# Fitting a nanobody to a histidine kinase-like protein

How do you grip a surface that mixes greasy rings with polar loops? That is the problem posed by our target, a histidine kinase-like protein from an unclassified Novosphingobium. Its site offers a tryptophan and prolines to cover, among polar groups that give up water only at a cost.

Here is the target: MRAPWLTTIALVVGELAVNSSKHGAIAHGGAITLSSEDQDGDIVITWHEVSNRPVQATSRDGGQGLNLINRIVRLREGAIDLDWQPDGLTARLRFKGGVAA

And here is our starting binder, a nanobody: QVQLQESGGGLVQAGGSLRLSCAASGSTFRIIATGWYRQAPGKQRELLASIRRTGGANYADSVKDRFTISRDNAKNTVYLQINSLKPEDTAVYYCNSLVQRSGLTPDAYWGQGTQVTVSS

Folding the sequences together gives this model.
């Protein structure tokens, strides 16, 4: 692996896809856009999800794969932000480019 | 828990305007987003507009020229201004709020709805 955060990105995207298969656009139809960009040397990954149905959440706190992924992202000196909407989610991952390697 | 109450619906002539209100009571410090939906008879409930805690707003393409969502944090109230109303806007209008819990996925709460009827 040439970029150490690639495995972390794959884990986060996988977890978002699992959540979408239960509650979001994969389960109910809609759109998912995954994009990346360079912002002043940082790598920013954006998951933008819009579902045809309102978000249906469990009230259960167990099975918090994204809490674990938040810790792993911080170990790579990155950040994750989850921006929920009634019909979806925008998740942003940010890692320091170049120098962090 | 959060309870949501919609108000401001009613009968209006085509071309008219209404301002719908969604008042939240209970614990509101964890509301992260609110959306307005509508449901006409025999149709699926559709999202019209949403506003995030940060103030960002999104609109369905079908209404973005005519509808405006806003929030008054002091009153814990989200508004939907609905202008240039058409008979096809006739529906029950619902608000929905997302409440952040300790987990990843928030809980969703619904109001009881307010009827909007647009006559020609």
């Amino acid at each position: 692996m040439r970029a150490p955060w690639l495995t972390t990105i794959a884990l986060v995207v996988g977890e978002l896809a699992v959540n979408s298969s239960k509650h979001g656009a994969i389960a109910h139809g809609g759109a998912i856009t995954l994009s990346s960009e360079d912002q002043d040397g940082d790598i920013v990954i954006t998951w933008h999800e819009v579902s045809n149905r309102p978000v249906q959440a469990t009230s259960r706190d167990g099975g918090q794969g994204l809490n674990l992924i938040n810790r792993i992202v911080r170990l790579r000196e990155g950040a994750i932000d989850l921006d929920w909407q009634p019909d979806g989610l925008t998740a942003r991952l940010r890692f320091k480019g170049g120098v962090a390697a | 828990q959060v309870q949501l109450q919609e108000s401001g619906g009613g009968l209006v002539q085509a071309g008219g305007s209404l301002r719908l209100s969604c008042a939240a009571s209970g614990s509101t410090f964890r509301i992260i987003a609110t959306g307005w939906y509508r449901q006409a008879p025999g149709k699926q409930r559709e999202l019209l507009a949403s506003i995030r805690r940060t103030g960002g707003a999104n609109y369905a393409d079908s209404v973005k020229d005519r509808f405006t969502i806003s929030r008054d944090n002091a009153k814990n109230t989200v508004y939907l201004q609905i202008n240039s109303l058409k008979p096809e806007d006739t529906a029950v209008y619902y608000c929905n709020s997302l409440v952040q819990r300790s987990g990843l996925t928030p809980d969703a709460y619904w109001g009881q709805g307010t009827q909007v009827t647009v006559s020609s």

Every structure and effect here is computed rather than measured, with outcomes drawn from comparing predicted interfaces. Numbering runs sequentially along each chain, not by an antibody scheme.

At the start, the binder's I32 and its third binding loop, CDR3, gather around target W84, while its framework covers target P54, P86 and D87. Each design mutates the best sequence so far, which we call the parent sequence.

## 1. R52H, S102N and L104F

With R52H, S102N and L104F, predicted binding is far worse than the parent's. In the parent, R52 of CDR2 forms a salt bridge with target D83. In CDR3, S102 grazes target N67, and L104 rests on target L66. The variant has no reliable placement, and we cannot single out a cause.

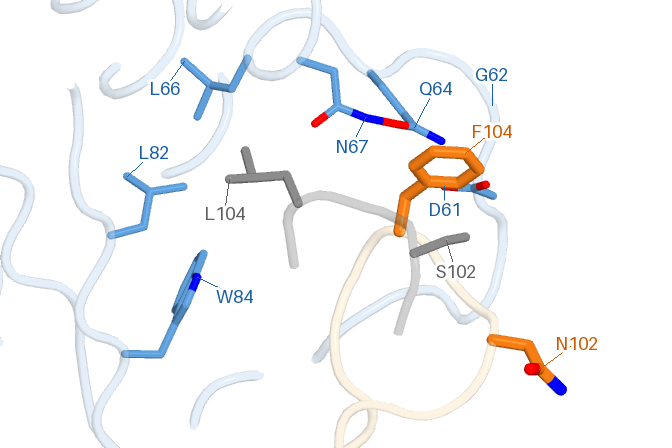
L104F and S102N are laid onto the parent's pose, with old side chains gray, new ones orange, and target residues, including L66, N67 and W84, blue. Throughout, dashed lines are the polar contacts of just the one model drawn; the text goes by what most predictions agree on, which may be fewer bonds.

## 2. R52V

R52V alone is a large predicted setback. Arginine pairs with target D83 and lies against target Q85, whereas valine is short and uncharged. No clear binding mode emerges, plausibly because those contacts go and nothing compensates.

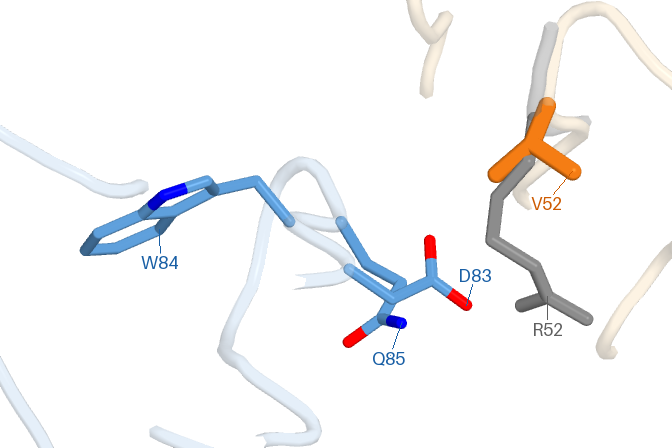
R52V is overlaid on the parent's pose beside target D83, W84 and Q85.

## 3. G35F, R52G and N96T

Together, G35F, R52G and N96T severely compromise modelled affinity. The binder's G35 and N96 both skim target P86. Phenylalanine may crowd that spot while glycine removes the salt bridge, but the new complex is too uncertain to tell.

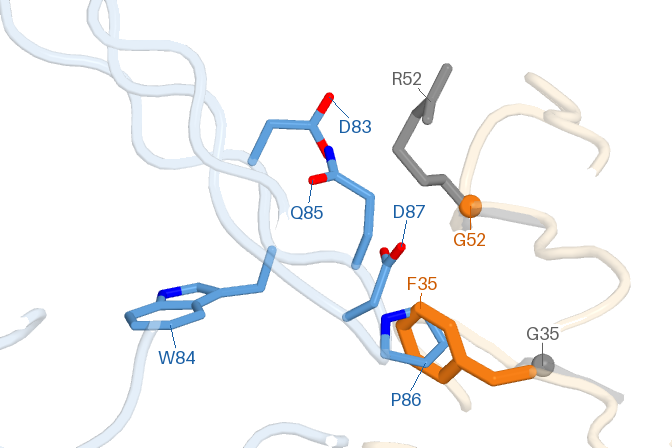
G35F and R52G are overlaid on the parent's pose near target D83 and P86.

## 4. R52P, N96S and T105S

For R52P, N96S and T105S, we see a steep decrease in computed binding. The arginine goes again, as does the methyl group of T105, a CDR3 residue lying against target A57 and W84. With no dependable structure, these effects remain entangled.

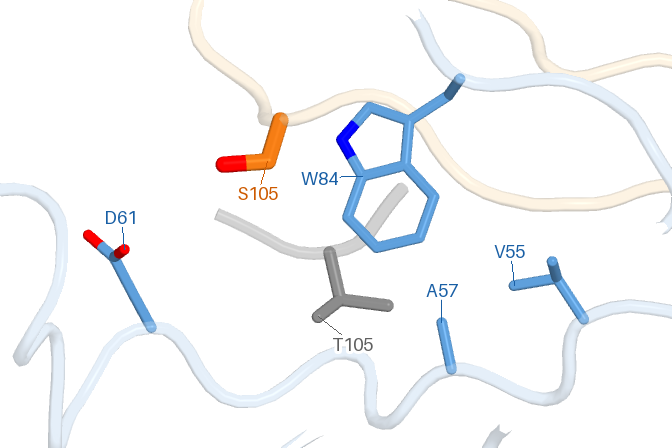
T105S is overlaid on the parent's pose near target A57 and W84.

## 5. L98F, G103Q and P106T

The L98F, G103Q and P106T variant is expected to lose much of its affinity. In the parent's CDR3, L98 spans target W84 to P86, P106 leans on that same tryptophan, and G103 brushes target Q64. Reshaping this nonpolar cover may spoil its fit, though the variant's position is unresolved.

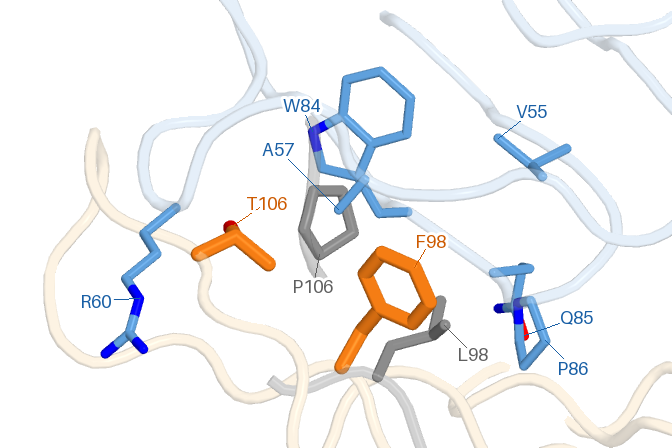
L98F and P106T appear with target V55, W84, Q85 and P86.

## 6. G35Y, L98I and G103R

After G35Y, L98I and G103R, modelled binding falls far below the parent's. Tyrosine adds bulk near target P86, isoleucine moves a branch point beside target W84, and arginine brings charge near target Q64. No trustworthy arrangement results, and any of them could be responsible.

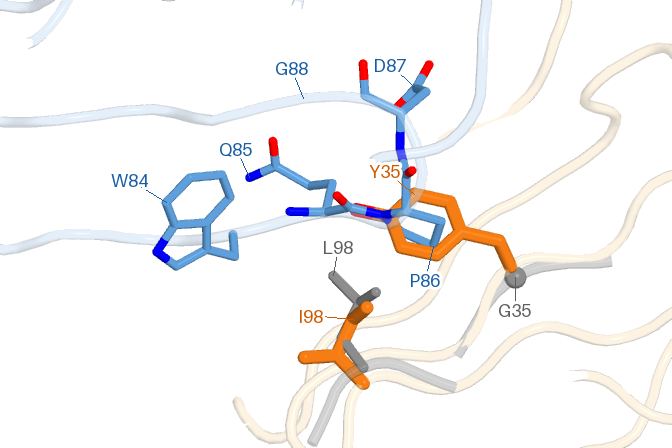
L98I and G35Y are overlaid on the parent's pose along target W84 to G88.

## 7. R52E

R52E amounts to a major setback in the prediction. Glutamate puts a negative charge where arginine pairs with target D83. Repulsion is a reasonable inference, although we have no settled complex in which to see it.

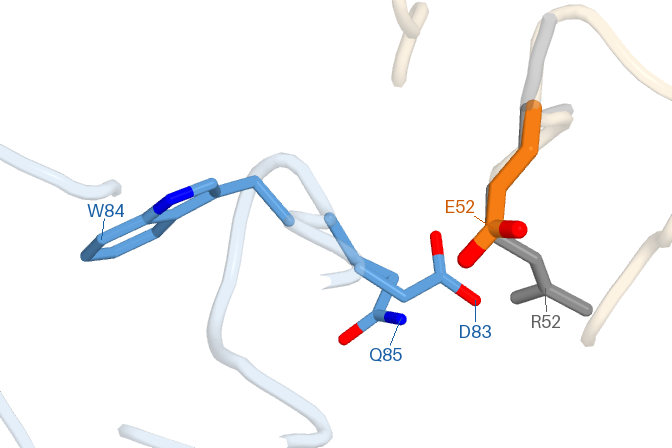
R52E is overlaid on the parent's pose beside target D83, W84 and Q85.

## 8. T105I

The T105I mutation sharply compromises predicted affinity. Yet isoleucine keeps threonine's contacts with target A57 and W84 and adds target L66, while the binder's L104 gains a backbone hydrogen bond to target N67. These contacts don't explain the loss. Perhaps the position needs threonine's hydroxyl or its smaller size.

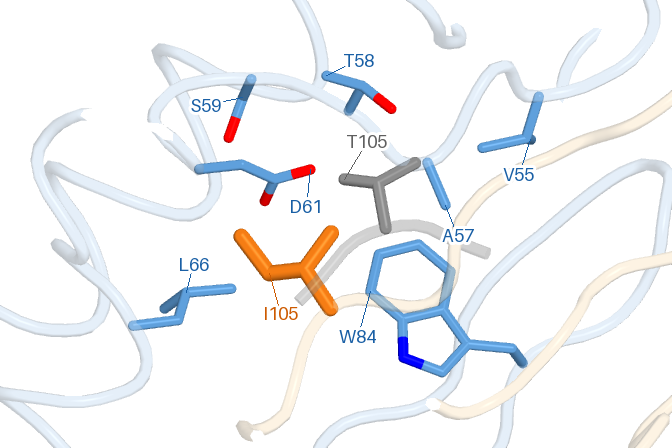
T105I appears among target A57, L66 and W84.

## 9. P106F

With P106F, computed binding decreases greatly. Proline sits against target W84 and also restricts the backbone of CDR3. Phenylalanine is larger and lacks that restraint, and either difference could explain why the binder finds no definite position.

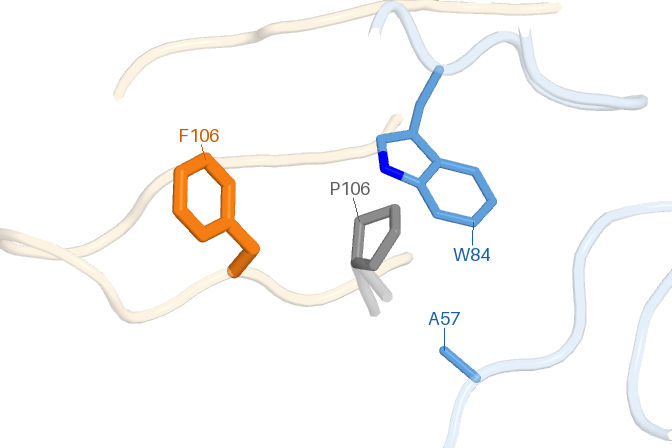
P106F is overlaid on the parent's pose beside target A57 and W84.

## 10. S50M, R101T and T105Y

The S50M, R101T and T105Y variant loses a great deal of predicted affinity. The parent's S50 meets target P86, its T105 lies against target A57 and W84, and its R101 only grazes target S59. Enlarging the two small residues may cause crowding, but the new geometry is uncertain.

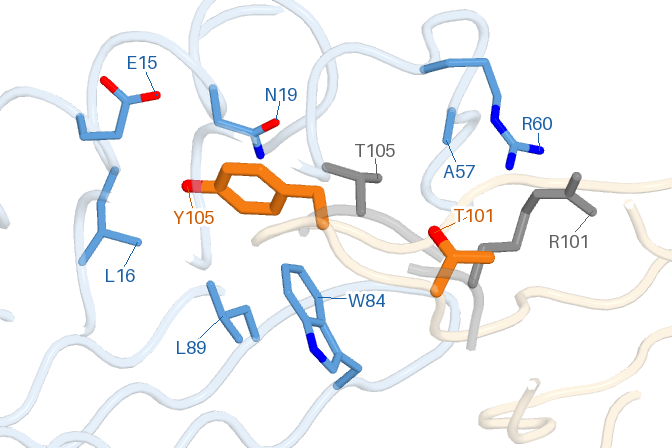
T105Y and R101T appear with target N19, A57, R60 and W84.

## 11. S102N, D107L and A108E

Binding after S102N, D107L and A108E is expected to be much weaker than the parent's. These CDR3 positions make only glancing contact, with target N67, A57 to S59, and V55 respectively. Such light contacts don't explain why the variant lacks a convincing placement.

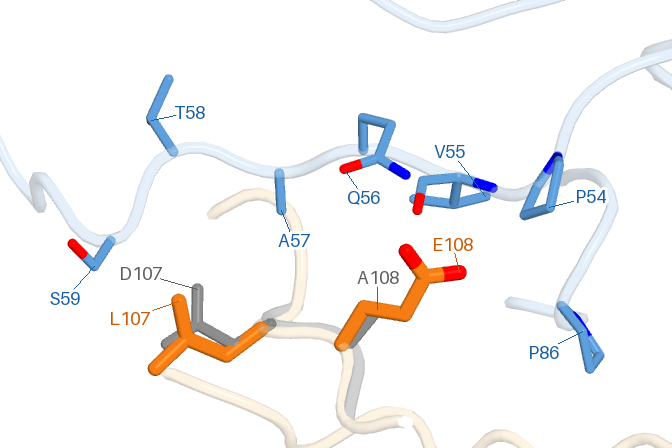
D107L and A108E are overlaid on the parent's pose along target P54 to S59.

## 12. L98N, P106W and D107A

L98N, P106W and D107A add up to a severe computed setback. Of the binder residues covering target W84, one turns polar and another becomes much bulkier, while alanine removes a charge near target T58. A disrupted cover is plausible, though no firm structure confirms it.

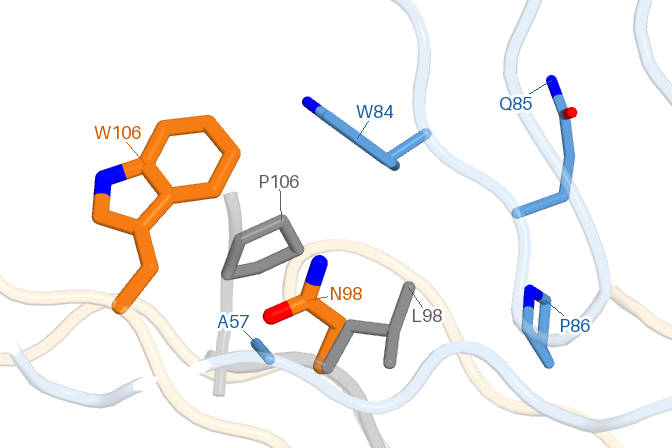
L98N and P106W are overlaid on the parent's pose near target A57, W84 and P86.

## 13. G103K

The G103K mutation boosts predicted affinity. Where glycine hardly reaches target Q64, lysine hydrogen-bonds to the backbone of target T58 and lies against target D61. Its neighbours engage too: the binder's Q100 meets target L66 and hydrogen-bonds to target W84, and its S102 bonds to the backbone of target G63.

A long, positive side chain probably suits this loop, with its aspartate and backbone carbonyls. Glutamine and arginine appear here only alongside other mutations, so we cannot rank them against lysine. G103K is carried forward into the parent sequence.

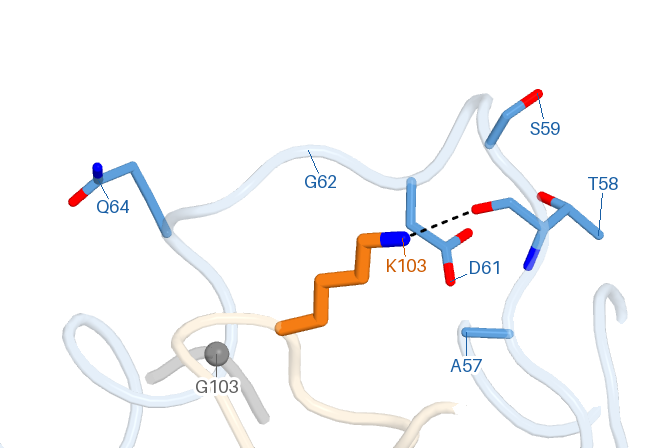
G103K appears beside target T58, D61 and Q64.

## 14. P106Y

For P106Y, the modelled change in binding is a large decrease. In our new parent, P106 touches target V55 and W84, and its backbone hydrogen-bonds to that of target A57. Tyrosine gives no reliable complex, perhaps because it is too large for this niche.

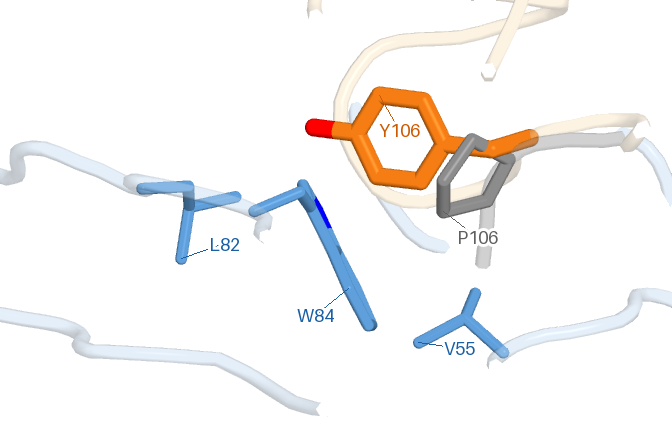
P106Y is overlaid on the parent's pose near target V55, L82 and W84.

## 15. R52Y

The R52Y variant is predicted to lose affinity heavily. Arginine still pairs with target D83 in this parent, and tyrosine offers a neutral ring instead. The placement becomes uncertain, again suggesting a lost interaction with nothing to offset it.

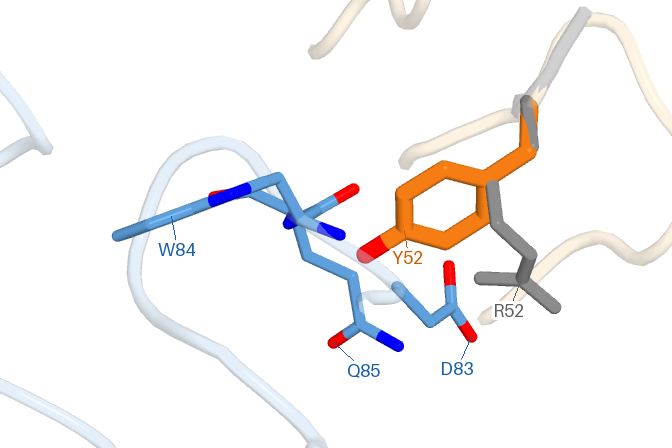
R52Y is overlaid on the parent's pose beside target D83, W84 and Q85.

## 16. G35F

With G35F alone, computed binding is far poorer than the parent's. This CDR1 glycine just brushes target P86, and the variant has no well-defined fit. We can infer that there is little room for a ring, which agrees with designs 3 and 6.

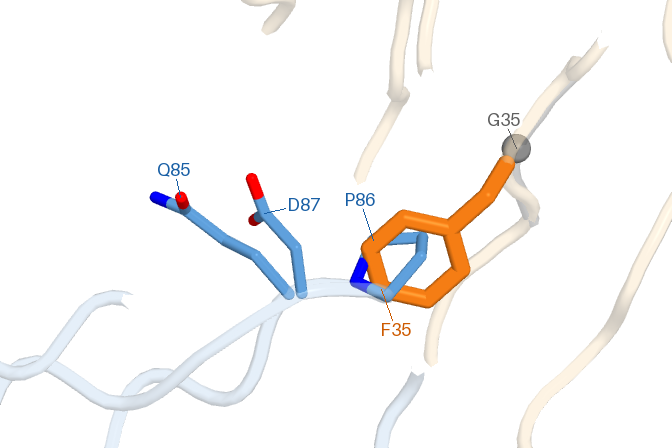
G35F is overlaid on the parent's pose near target Q85, P86 and D87.

## 17. P106L

P106L comes out as a large modelled setback. Leucine is nonpolar, like the proline against target V55 and W84, yet yields no credible arrangement. Greasiness alone seems insufficient here.

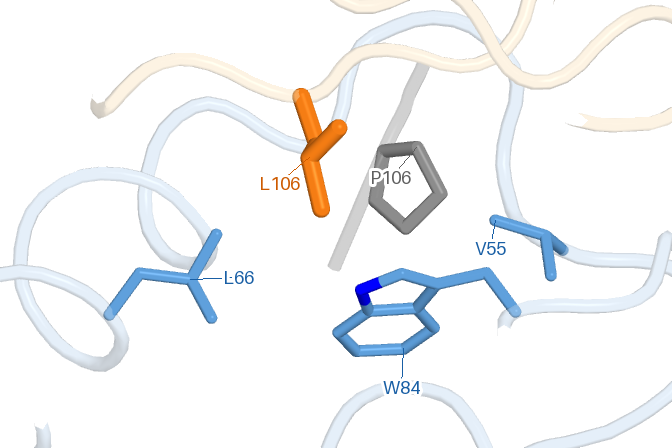
P106L appears with target V55, L66 and W84.

## 18. P106R

The P106R mutation badly compromises expected affinity. A long, charged chain replaces the compact ring against target V55 and W84, leaving the complex unresolved. Taken together, the replacements here suggest that proline's shape and backbone restraint matter.

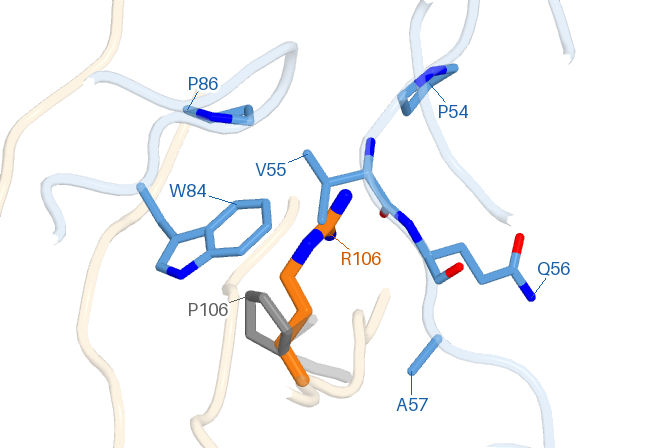
P106R is overlaid on the parent's pose near target V55, A57 and W84.

## 19. R52S, R101E and S102T

With R52S, R101E and S102T, predicted binding increases. Serine gives up the salt bridge to target D83 and makes no lasting contact. E101, like the arginine before it, only skims target L66, and T102 keeps serine's hydrogen bonds to the backbone of target G63 and L66. Elsewhere, the binder's A108 gains a backbone hydrogen bond to target Q56, its L98 leaves target P86, and its K103 loses the bond to target T58.

So the salt bridge is dispensable in this combination. The CDR3 mutations may compensate by settling the loop, but the contacts don't fully explain the gain, and no single mutation can take the credit. All three are carried forward.

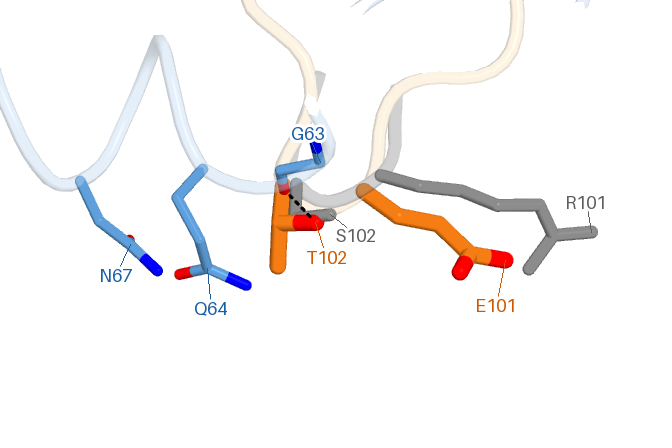
S102T and R101E appear near target G63, Q64 and N67.

## What this target wants

Design 19 is the best overall. It carries R52S, R101E, S102T and G103K, has a confidently modelled interface, and is predicted to bind far better than the start.

Here is its sequence: QVQLQESGGGLVQAGGSLRLSCAASGSTFRIIATGWYRQAPGKQRELLASISRTGGANYADSVKDRFTISRDNAKNTVYLQINSLKPEDTAVYYCNSLVQETKLTPDAYWGQGTQVTVSS

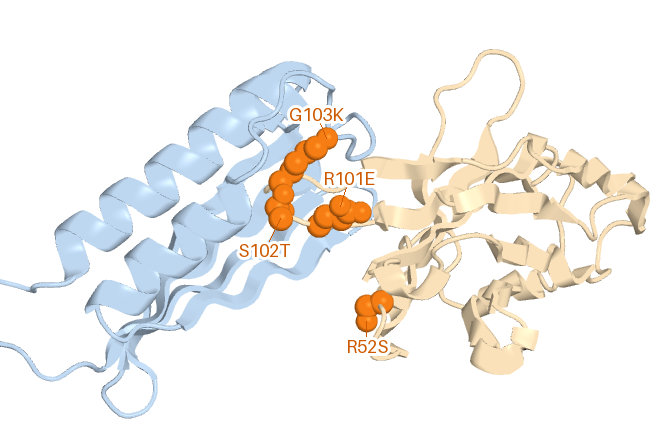
The final complex shows the target in pale blue and the binder in pale orange, with side chains that differ from the start as orange spheres.

The predictions favor a closely fitted, largely nonpolar cover for target W84, built from the binder's I32, L98, L104, T105 and P106. The evidence is strongest for proline at 106 and threonine at 105, which in the final complex also hydrogen-bonds to target N19. The framework's Y37, L47 and W110 supply aromatic and aliphatic surfaces for target P54 and P86, though no design tests them. Nearby, the binder's small S50 touches target P86 and hydrogen-bonds to target Q85.

Along the target's polar loop, the predictions favor lysine at binder position 103, beside target D61, and a small hydroxyl-bearing residue at 102. Backbone hydrogen bonds tie CDR3 to target Q56, A57 and L66. Binder position 52 depends on context: every lone replacement of arginine fares poorly, yet serine is accepted alongside E101 and T102.

What the predictions disfavor in the binder is an aromatic ring at 35, a larger residue at 105, and every tested substitute for P106. Around this tryptophan and its neighbouring proline, shape appears to count for more than added hydrophobic bulk.